# Nanobody swaps against a bacterial transcriptional regulator

The target, a bacterial transcriptional regulator or possibly one domain of it: MPMIATFYGIVIYMYWGDHPPPHLHAIYGGEEAILSIETGEIIAGALSRRTHRLVREWIILRQAELLDNWRKAENFVPLERVPGPDDADPDQNS

The starting nanobody, numbered sequentially along its chain: QVQLQESGGGLVQPGGSLRLSCAASGRIRSIHHASWFRQAPGKEREFVAVAIKLLGRTFYADSVQGRFTVSRDDAKNTVYLQMNSLKPEDTAVYYCAIDASTDDGRNLEYWGQGTQVTVSS

All structures and binding effects described here were predicted by computation, and none was measured.

## CDR contacts with the target's loops and strands

Step 1 was F59→L in the nanobody's CDR2, where the phenylalanine had rested against the target's D18. The calculation strongly favored the swap, and this design became the incumbent, the best so far and the basis for further swaps. L59 still touched D18 and also reached the target's Y15. A smaller, more flexible hydrophobic side chain probably fitted beside this target loop more easily than a rigid ring.

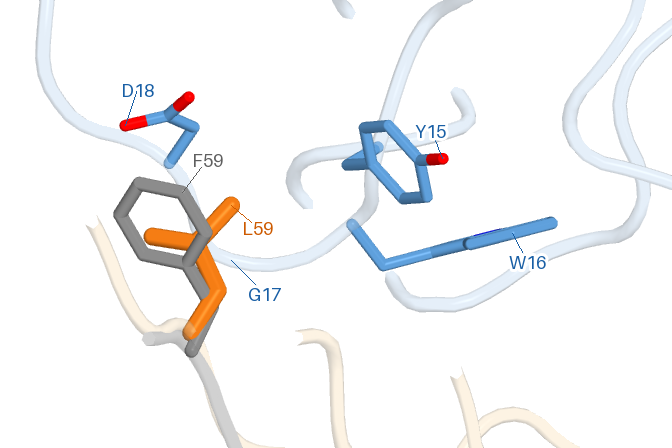
F59→L beside the target's Y15, W16, G17 and D18, with the old side chain in gray, the new one in orange and target residues in blue. Each close-up shows one of several predicted models, with close polar atoms joined by dashes; some don't hold up in repeat predictions, and the text doesn't count them.

Step 2 tried N107→D in CDR3. The asparagine had packed against the target's V11 and I27 and hydrogen-bonded to the backbone of G29. The result was a large predicted loss, and the incumbent stayed. The variant could not be placed reliably on the target, so there were no contacts to interpret. Aspartate has nearly the shape of asparagine, which suggested that its negative charge was the difficulty in this design, whose CDR3 already carried D99.

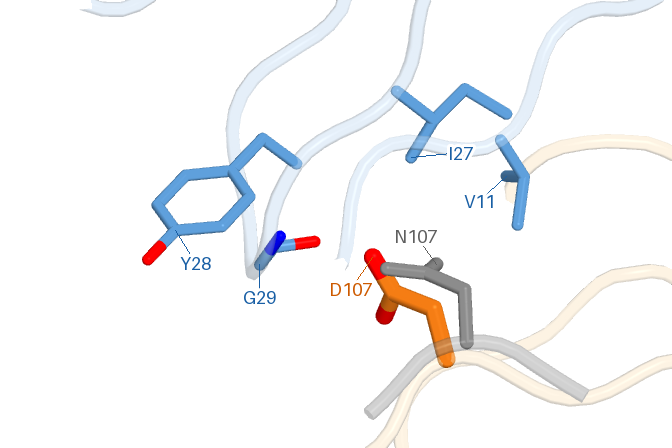
N107→D, with the variant laid onto the earlier design's pose near the target's V11, I27, Y28 and G29.

Step 3 moved to CDR1 with H33→Y. This histidine had sat among the target's Y13, Y15, H25, I27 and E32, hydrogen-bonding to Y15 and E32. The swap was predicted to be very damaging and was dropped. No trustworthy arrangement of the complex emerged. Histidine can donate and accept hydrogen bonds within one compact ring, and the longer tyrosine probably could not reproduce that geometry.

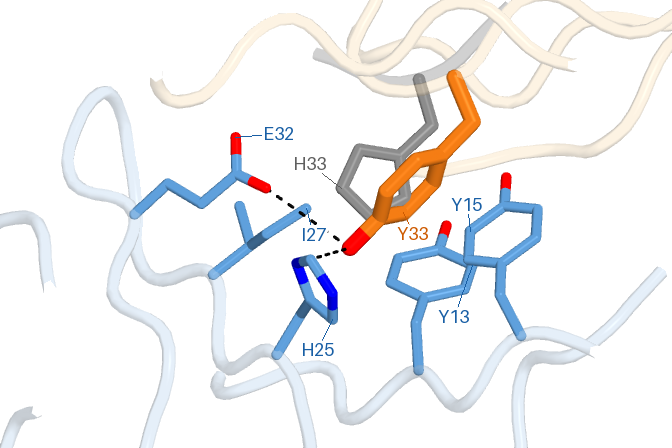
H33→Y among the target's Y13, Y15, H25, I27 and E32.

In step 4, N107→K replaced the asparagine that lay against the target's V11 and I27 and bonded to the G29 backbone. The predicted effect was negative, so the asparagine remained. K107 made no consistent contact with the target. A long, flexible lysine was presumably a poor substitute where a short side chain had met the target's main chain.

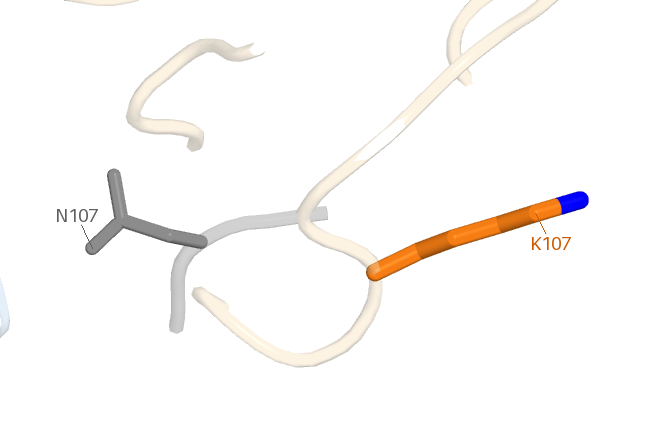
N107→K, with the old binder laid onto the new pose and no target residue close enough to be drawn.

## CDR1 and CDR2 around the target's Y15 and H25

Step 5 trimmed CDR2 with I52→V, at a position that touched the target's Y15 and H25 in the incumbent. This was predicted to be harmless, but it offered no advantage and was not carried forward. V52 kept H25 and no longer reached Y15. Isoleucine's extra carbon apparently contributed little, provided a branched hydrophobic side chain remained against H25.

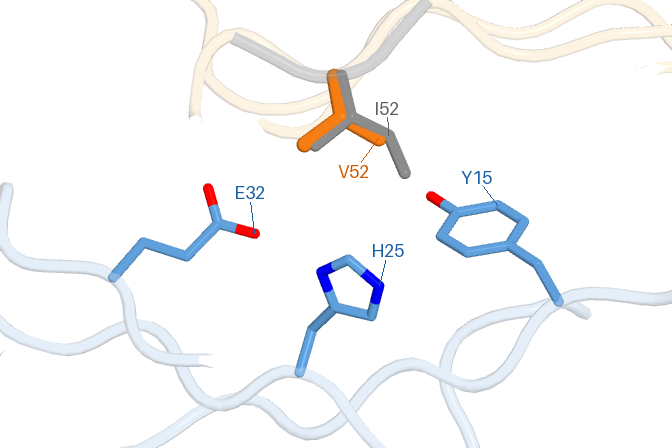
I52→V next to the target's Y15, H25 and E32.

Step 6 was L59→Y, replacing the leucine that lay against the target's Y15 and D18. The calculation strongly disfavored it, and leucine stayed. Y59 kept both contacts and even added a hydrogen bond to D18, but the nanobody's R57 lost its salt bridge to that same aspartate. The bulky phenol may have displaced the arginine from its partner. A new hydrogen bond can be a poor trade when it comes at the cost of a charge pair.

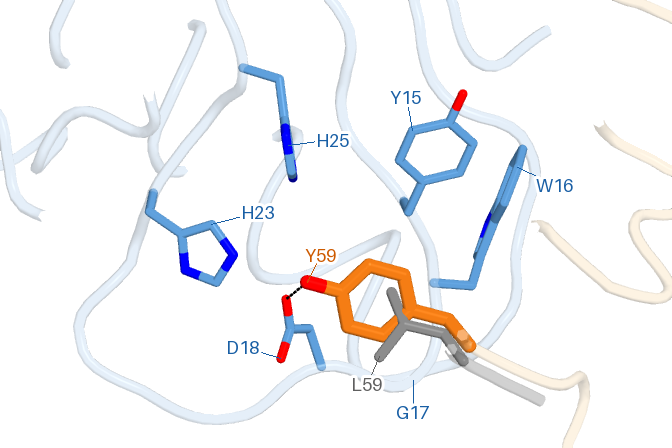
L59→Y with the target's Y15, W16, G17, D18, H23 and H25.

Step 7, H33→M, exchanged the histidine that bonded to the target's Y15 and E32 and packed against Y13, H25 and I27. The predicted effect was strongly negative, leaving the incumbent in place. The modelled complex was too uncertain for its contacts to be read. Methionine can adapt to many hydrophobic pockets, but it lacks histidine's ring nitrogens, so flexible filling alone seemed insufficient here.

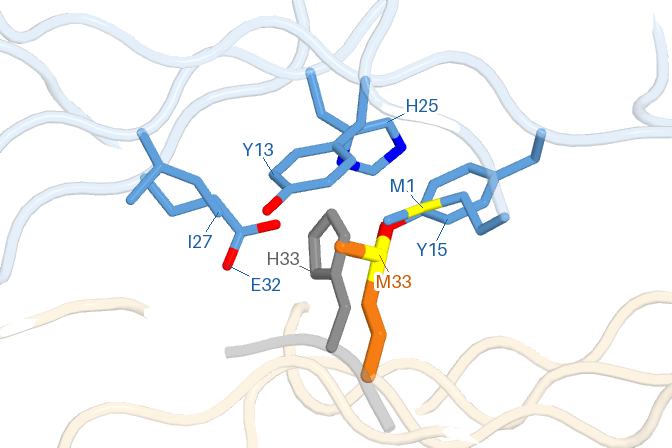
H33→M surrounded by the target's M1, Y13, Y15, H25, I27 and E32.

Step 8 combined H33→R with N107→T. The histidine had been bonded to the target's Y15 and E32, while the asparagine had touched V11, I27 and the G29 backbone. Together the swaps gave a large predicted loss, and neither was kept. Again the nanobody had no dependable placement. Arginine could in principle pair with the target's E32, but may have been too long for the site. Since the threonine came with it, neither swap could be blamed individually.

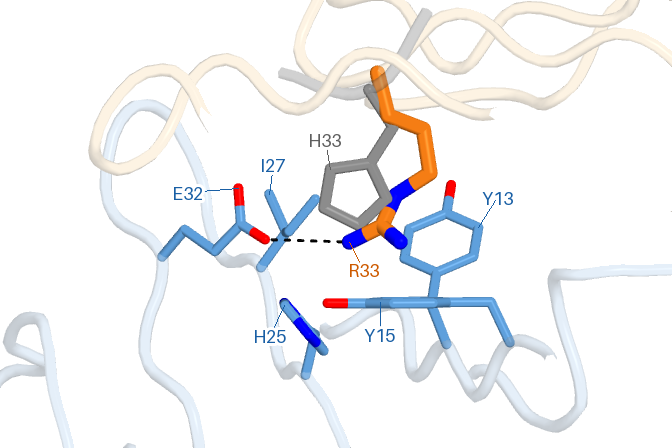
H33→R near the target's Y13, Y15, H25, I27 and E32.

Step 9 tested the neighboring CDR1 position with H32→Y. That histidine had leaned on the target's I27 and G30. The swap was predicted to be harmful and was set aside. Y32 touched the same residues, so the contacts did not explain the loss. At most, they showed that the larger ring had found no additional partner.

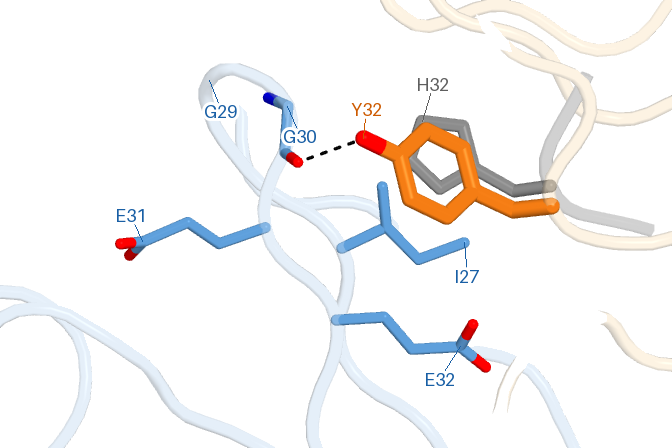
H32→Y beside the target's I27, G29, G30, E31 and E32.

Step 10 paired I52→T in CDR2 with S101→T in CDR3. The isoleucine had packed against the target's Y15 and H25, and the serine had hydrogen-bonded to its G29 backbone. The pair was predicted to be severely damaging, and the incumbent held. T101 preserved the backbone bond, whereas T52 had no persistent target contact. Elsewhere, the nanobody's L55 picked up the target's A44, and R57 left the target's I34. Because the similarly shaped valine had been tolerated at 52, threonine's polar hydroxyl there was a plausible culprit, although neither swap was tested alone.

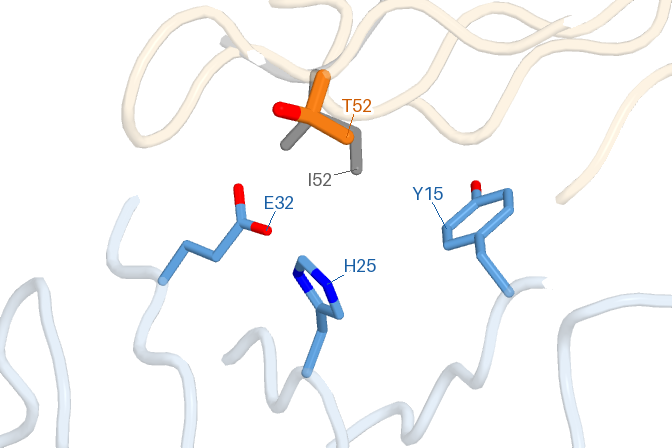
I52→T next to the target's Y15, H25 and E32.

## CDR3 along the target's Y13 and G29

Step 11 was D99→A in CDR3, where the aspartate had both packed against and hydrogen-bonded to the target's Y13. It produced a large predicted gain and became the new incumbent, with L59 retained. A99 still touched Y13, without the hydrogen bond. The nanobody's E109 now also met Y13, N107 packed against the target's G29, and L55 reached its A44. Meanwhile, R57 lost the target's I34 and L59 lost its Y15. The likely explanation was that holding a carboxylate against this fairly hydrophobic surface had cost more in lost hydration than the hydrogen bond repaid.

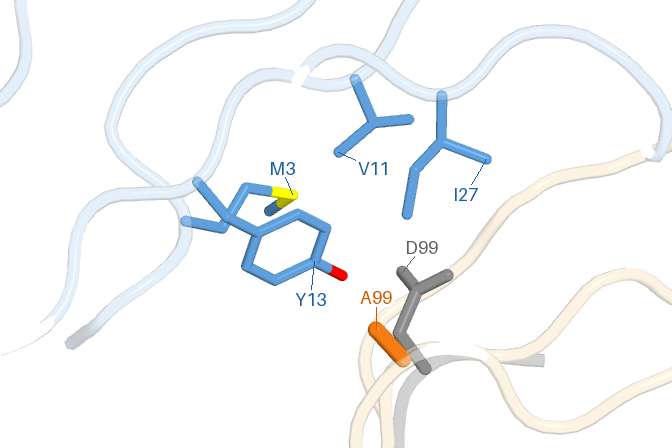
D99→A with the target's M3, V11, Y13 and I27.

Step 12 enlarged that side chain with A99→V, the alanine having touched only the target's Y13. The swap was predicted to be tolerated, with no real change, so alanine stayed. V99 also lay against Y13. The nanobody's E109 gained a hydrogen bond to Y13 but stopped packing against it and the target's M3, while N107 lost its packing on G29. There seemed to be room for valine, with the small rearrangements roughly cancelling out.

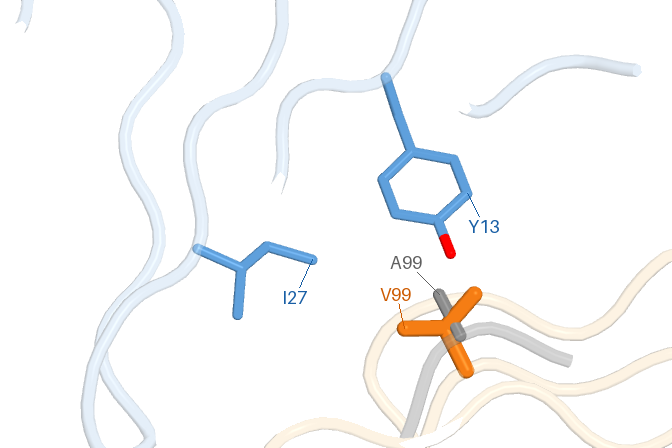
A99→V beside the target's Y13 and I27.

Step 13 brought together L55→N in CDR2 and N107→D in CDR3. The leucine had rested on the target's A44, and the asparagine on its I27 and G29. The combination was predicted to be advantageous, and both swaps joined L59 and A99 in the incumbent. N55 only grazed the target's I34. D107 kept the I27 contact and hydrogen-bonded to the backbone of G29 and G30, while the nanobody's S101 gave up its own bond to G29.

A carboxylate is well suited to accepting hydrogen bonds from the backbone NH groups of a turn. Yet the same N107→D swap had been a large predicted loss in step 2, when D99 and L55 were still present. Removing D99 may have relieved charge crowding in CDR3, but N55 could also have contributed, and the gain could not be divided between the two new swaps.

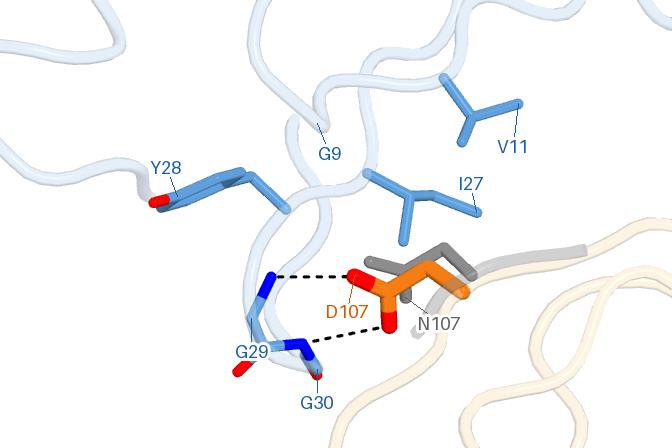
N107→D near the target's G9, V11, I27, Y28, G29 and G30.

In step 14, A99→L put a longer side chain where alanine had touched the target's Y13. The calculation disfavored it, and A99 was retained. L99 reached the target's I27 as well as Y13, and the nanobody's H33, S35 and F47 all picked up the target's M1. However, H33 lost its contacts with the target's H25 and E32, including the E32 hydrogen bond. Leucine probably exceeded the space that had accommodated alanine and valine, shifting H33 away from its partners.

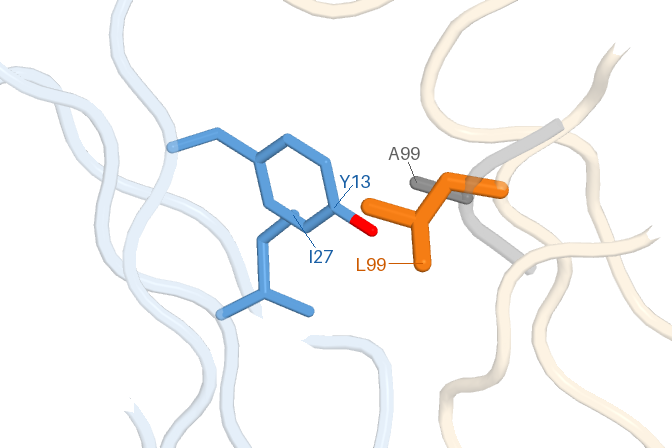
A99→L beside the target's Y13 and I27.

## The surface around the target's Y15, D18 and E32

Step 15, L59→F, restored the starting residue at a position where leucine now touched only the target's D18. The predicted effect was negative, and leucine stayed. F59 contacted the target's G17 as well as D18, so lost contact was not the explanation. The result agreed with steps 1 and 6 in suggesting that an aromatic ring fitted this spot less comfortably than an aliphatic chain.

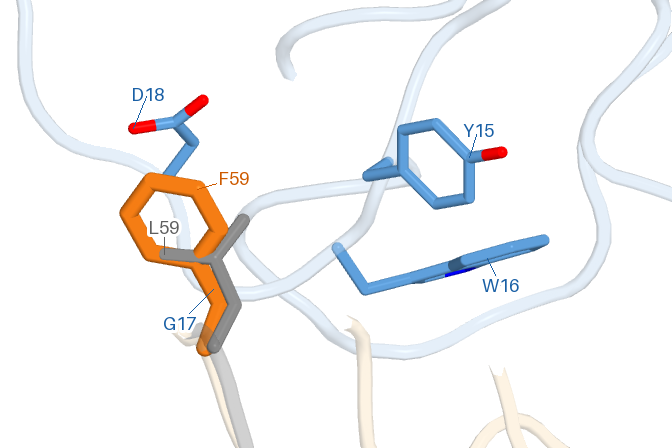
L59→F with the target's Y15, W16, G17 and D18.

Step 16 combined H33→F with L54→I. The histidine had packed against the target's Y13, Y15, H25 and E32, bonding to Y15 and E32. The CDR2 leucine had covered the target's E32, A33, I34, A44 and G45. The pair was predicted to be harmful and was not adopted. F33 touched Y13, Y15, H25 and I27 but could form neither hydrogen bond, and I54 lost A44. The nanobody's H32 took up a bond to E32, S35 bonded to Y15 and F47 packed against Y15, while F37 lost the target's P2. Those substitute bonds may have offered partial compensation, though the cost of each swap remained unresolved.

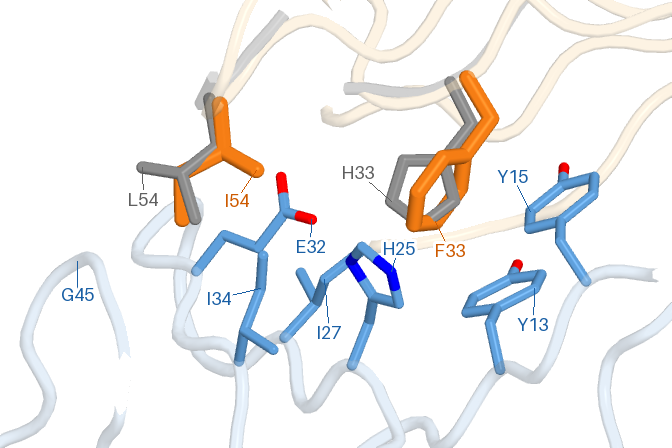
H33→F and L54→I with the target's Y13, Y15, H25, I27, E32, I34 and G45.

Step 17 tried H33→I alone, again removing the histidine that lay against the target's Y13 and H25 and bonded to its Y15 and E32. A large predicted loss followed, so the incumbent stood. I33 still packed against Y13, Y15 and H25, but both hydrogen bonds and all contact with E32 disappeared. The nanobody's framework residue A61 also lost the target's F76. With much of the packing preserved, the missing polar interactions were the likeliest cause.

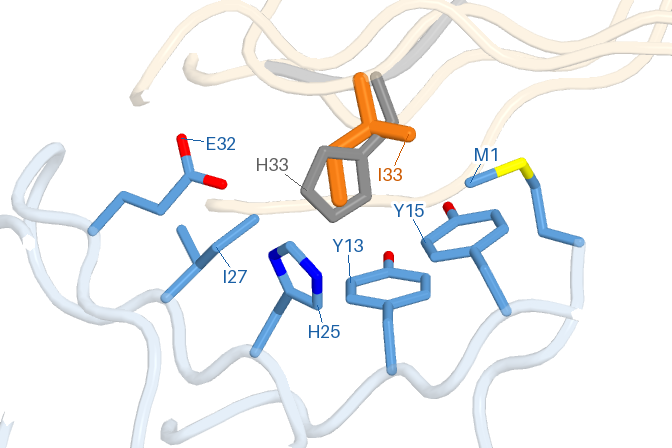
H33→I among the target's M1, Y13, Y15, H25, I27 and E32.

Step 18 was L59→M, replacing the leucine against the target's D18. It was predicted to be tolerated, about level with the incumbent, and was not carried forward. M59 touched the target's Y15, G17 and D18, and the nanobody's R57 gained contact with the target's H19. The broader contact brought no clear benefit, consistent with this position preferring a flexible, nonaromatic hydrophobic side chain without rewarding extra reach.

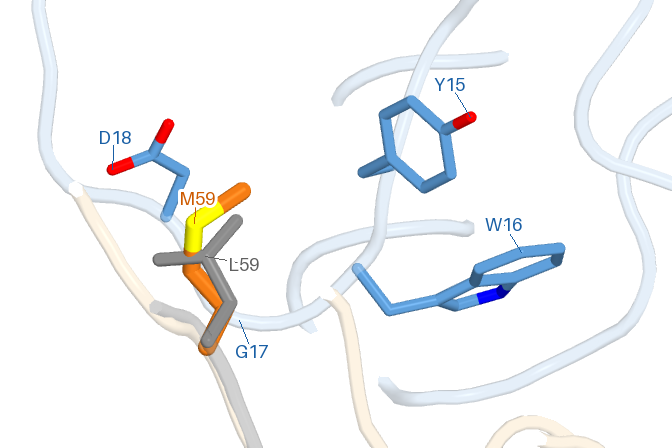
L59→M beside the target's Y15, W16, G17 and D18.

## The whole interface

The best design overall was the incumbent from step 13, carrying L55→N, F59→L, D99→A and N107→D. The calculation strongly favored it over the starting nanobody, and its interface was modelled with confidence.

Its sequence: QVQLQESGGGLVQPGGSLRLSCAASGRIRSIHHASWFRQAPGKEREFVAVAIKLNGRTLYADSVQGRFTVSRDDAKNTVYLQMNSLKPEDTAVYYCAIAASTDDGRDLEYWGQGTQVTVSS

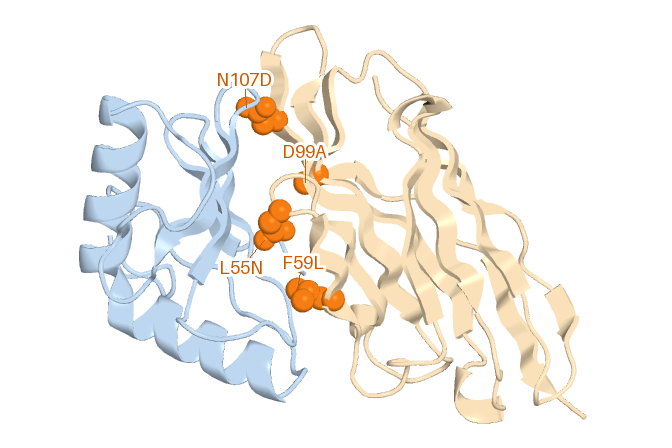
The whole final complex, with the target in pale blue, the nanobody in pale orange and side chains that differ from the start as orange spheres.

For this target, the predictions favored a histidine at nanobody position 33, packed among the target's aromatic residues and hydrogen-bonded to its Y15 and E32. Every design that replaced it fared worse. They also preferred histidine to tyrosine at 32.

In CDR2, they favored isoleucine or valine at 52 against the target's H25, and leucine or methionine at 59 beside the R57 salt bridge to the target's D18. L54 covered the target's E32 to I34 stretch, A44 and G45. Framework residues completed the modelled interface, with F37 and F47 on the target's W16 and W111 on its M1, though these were never varied.

In CDR3, the predictions favored a small nonpolar residue at 99, alanine or valine, against the target's Y13. They favored a short hydrogen-bonding side chain at 107 by the target's G29 and G30 backbone, with aspartate supported only alongside A99 and N55. The choices they argued against were aromatic rings at 59, aspartate or leucine at 99, lysine at 107 and, less certainly, a polar residue at 52.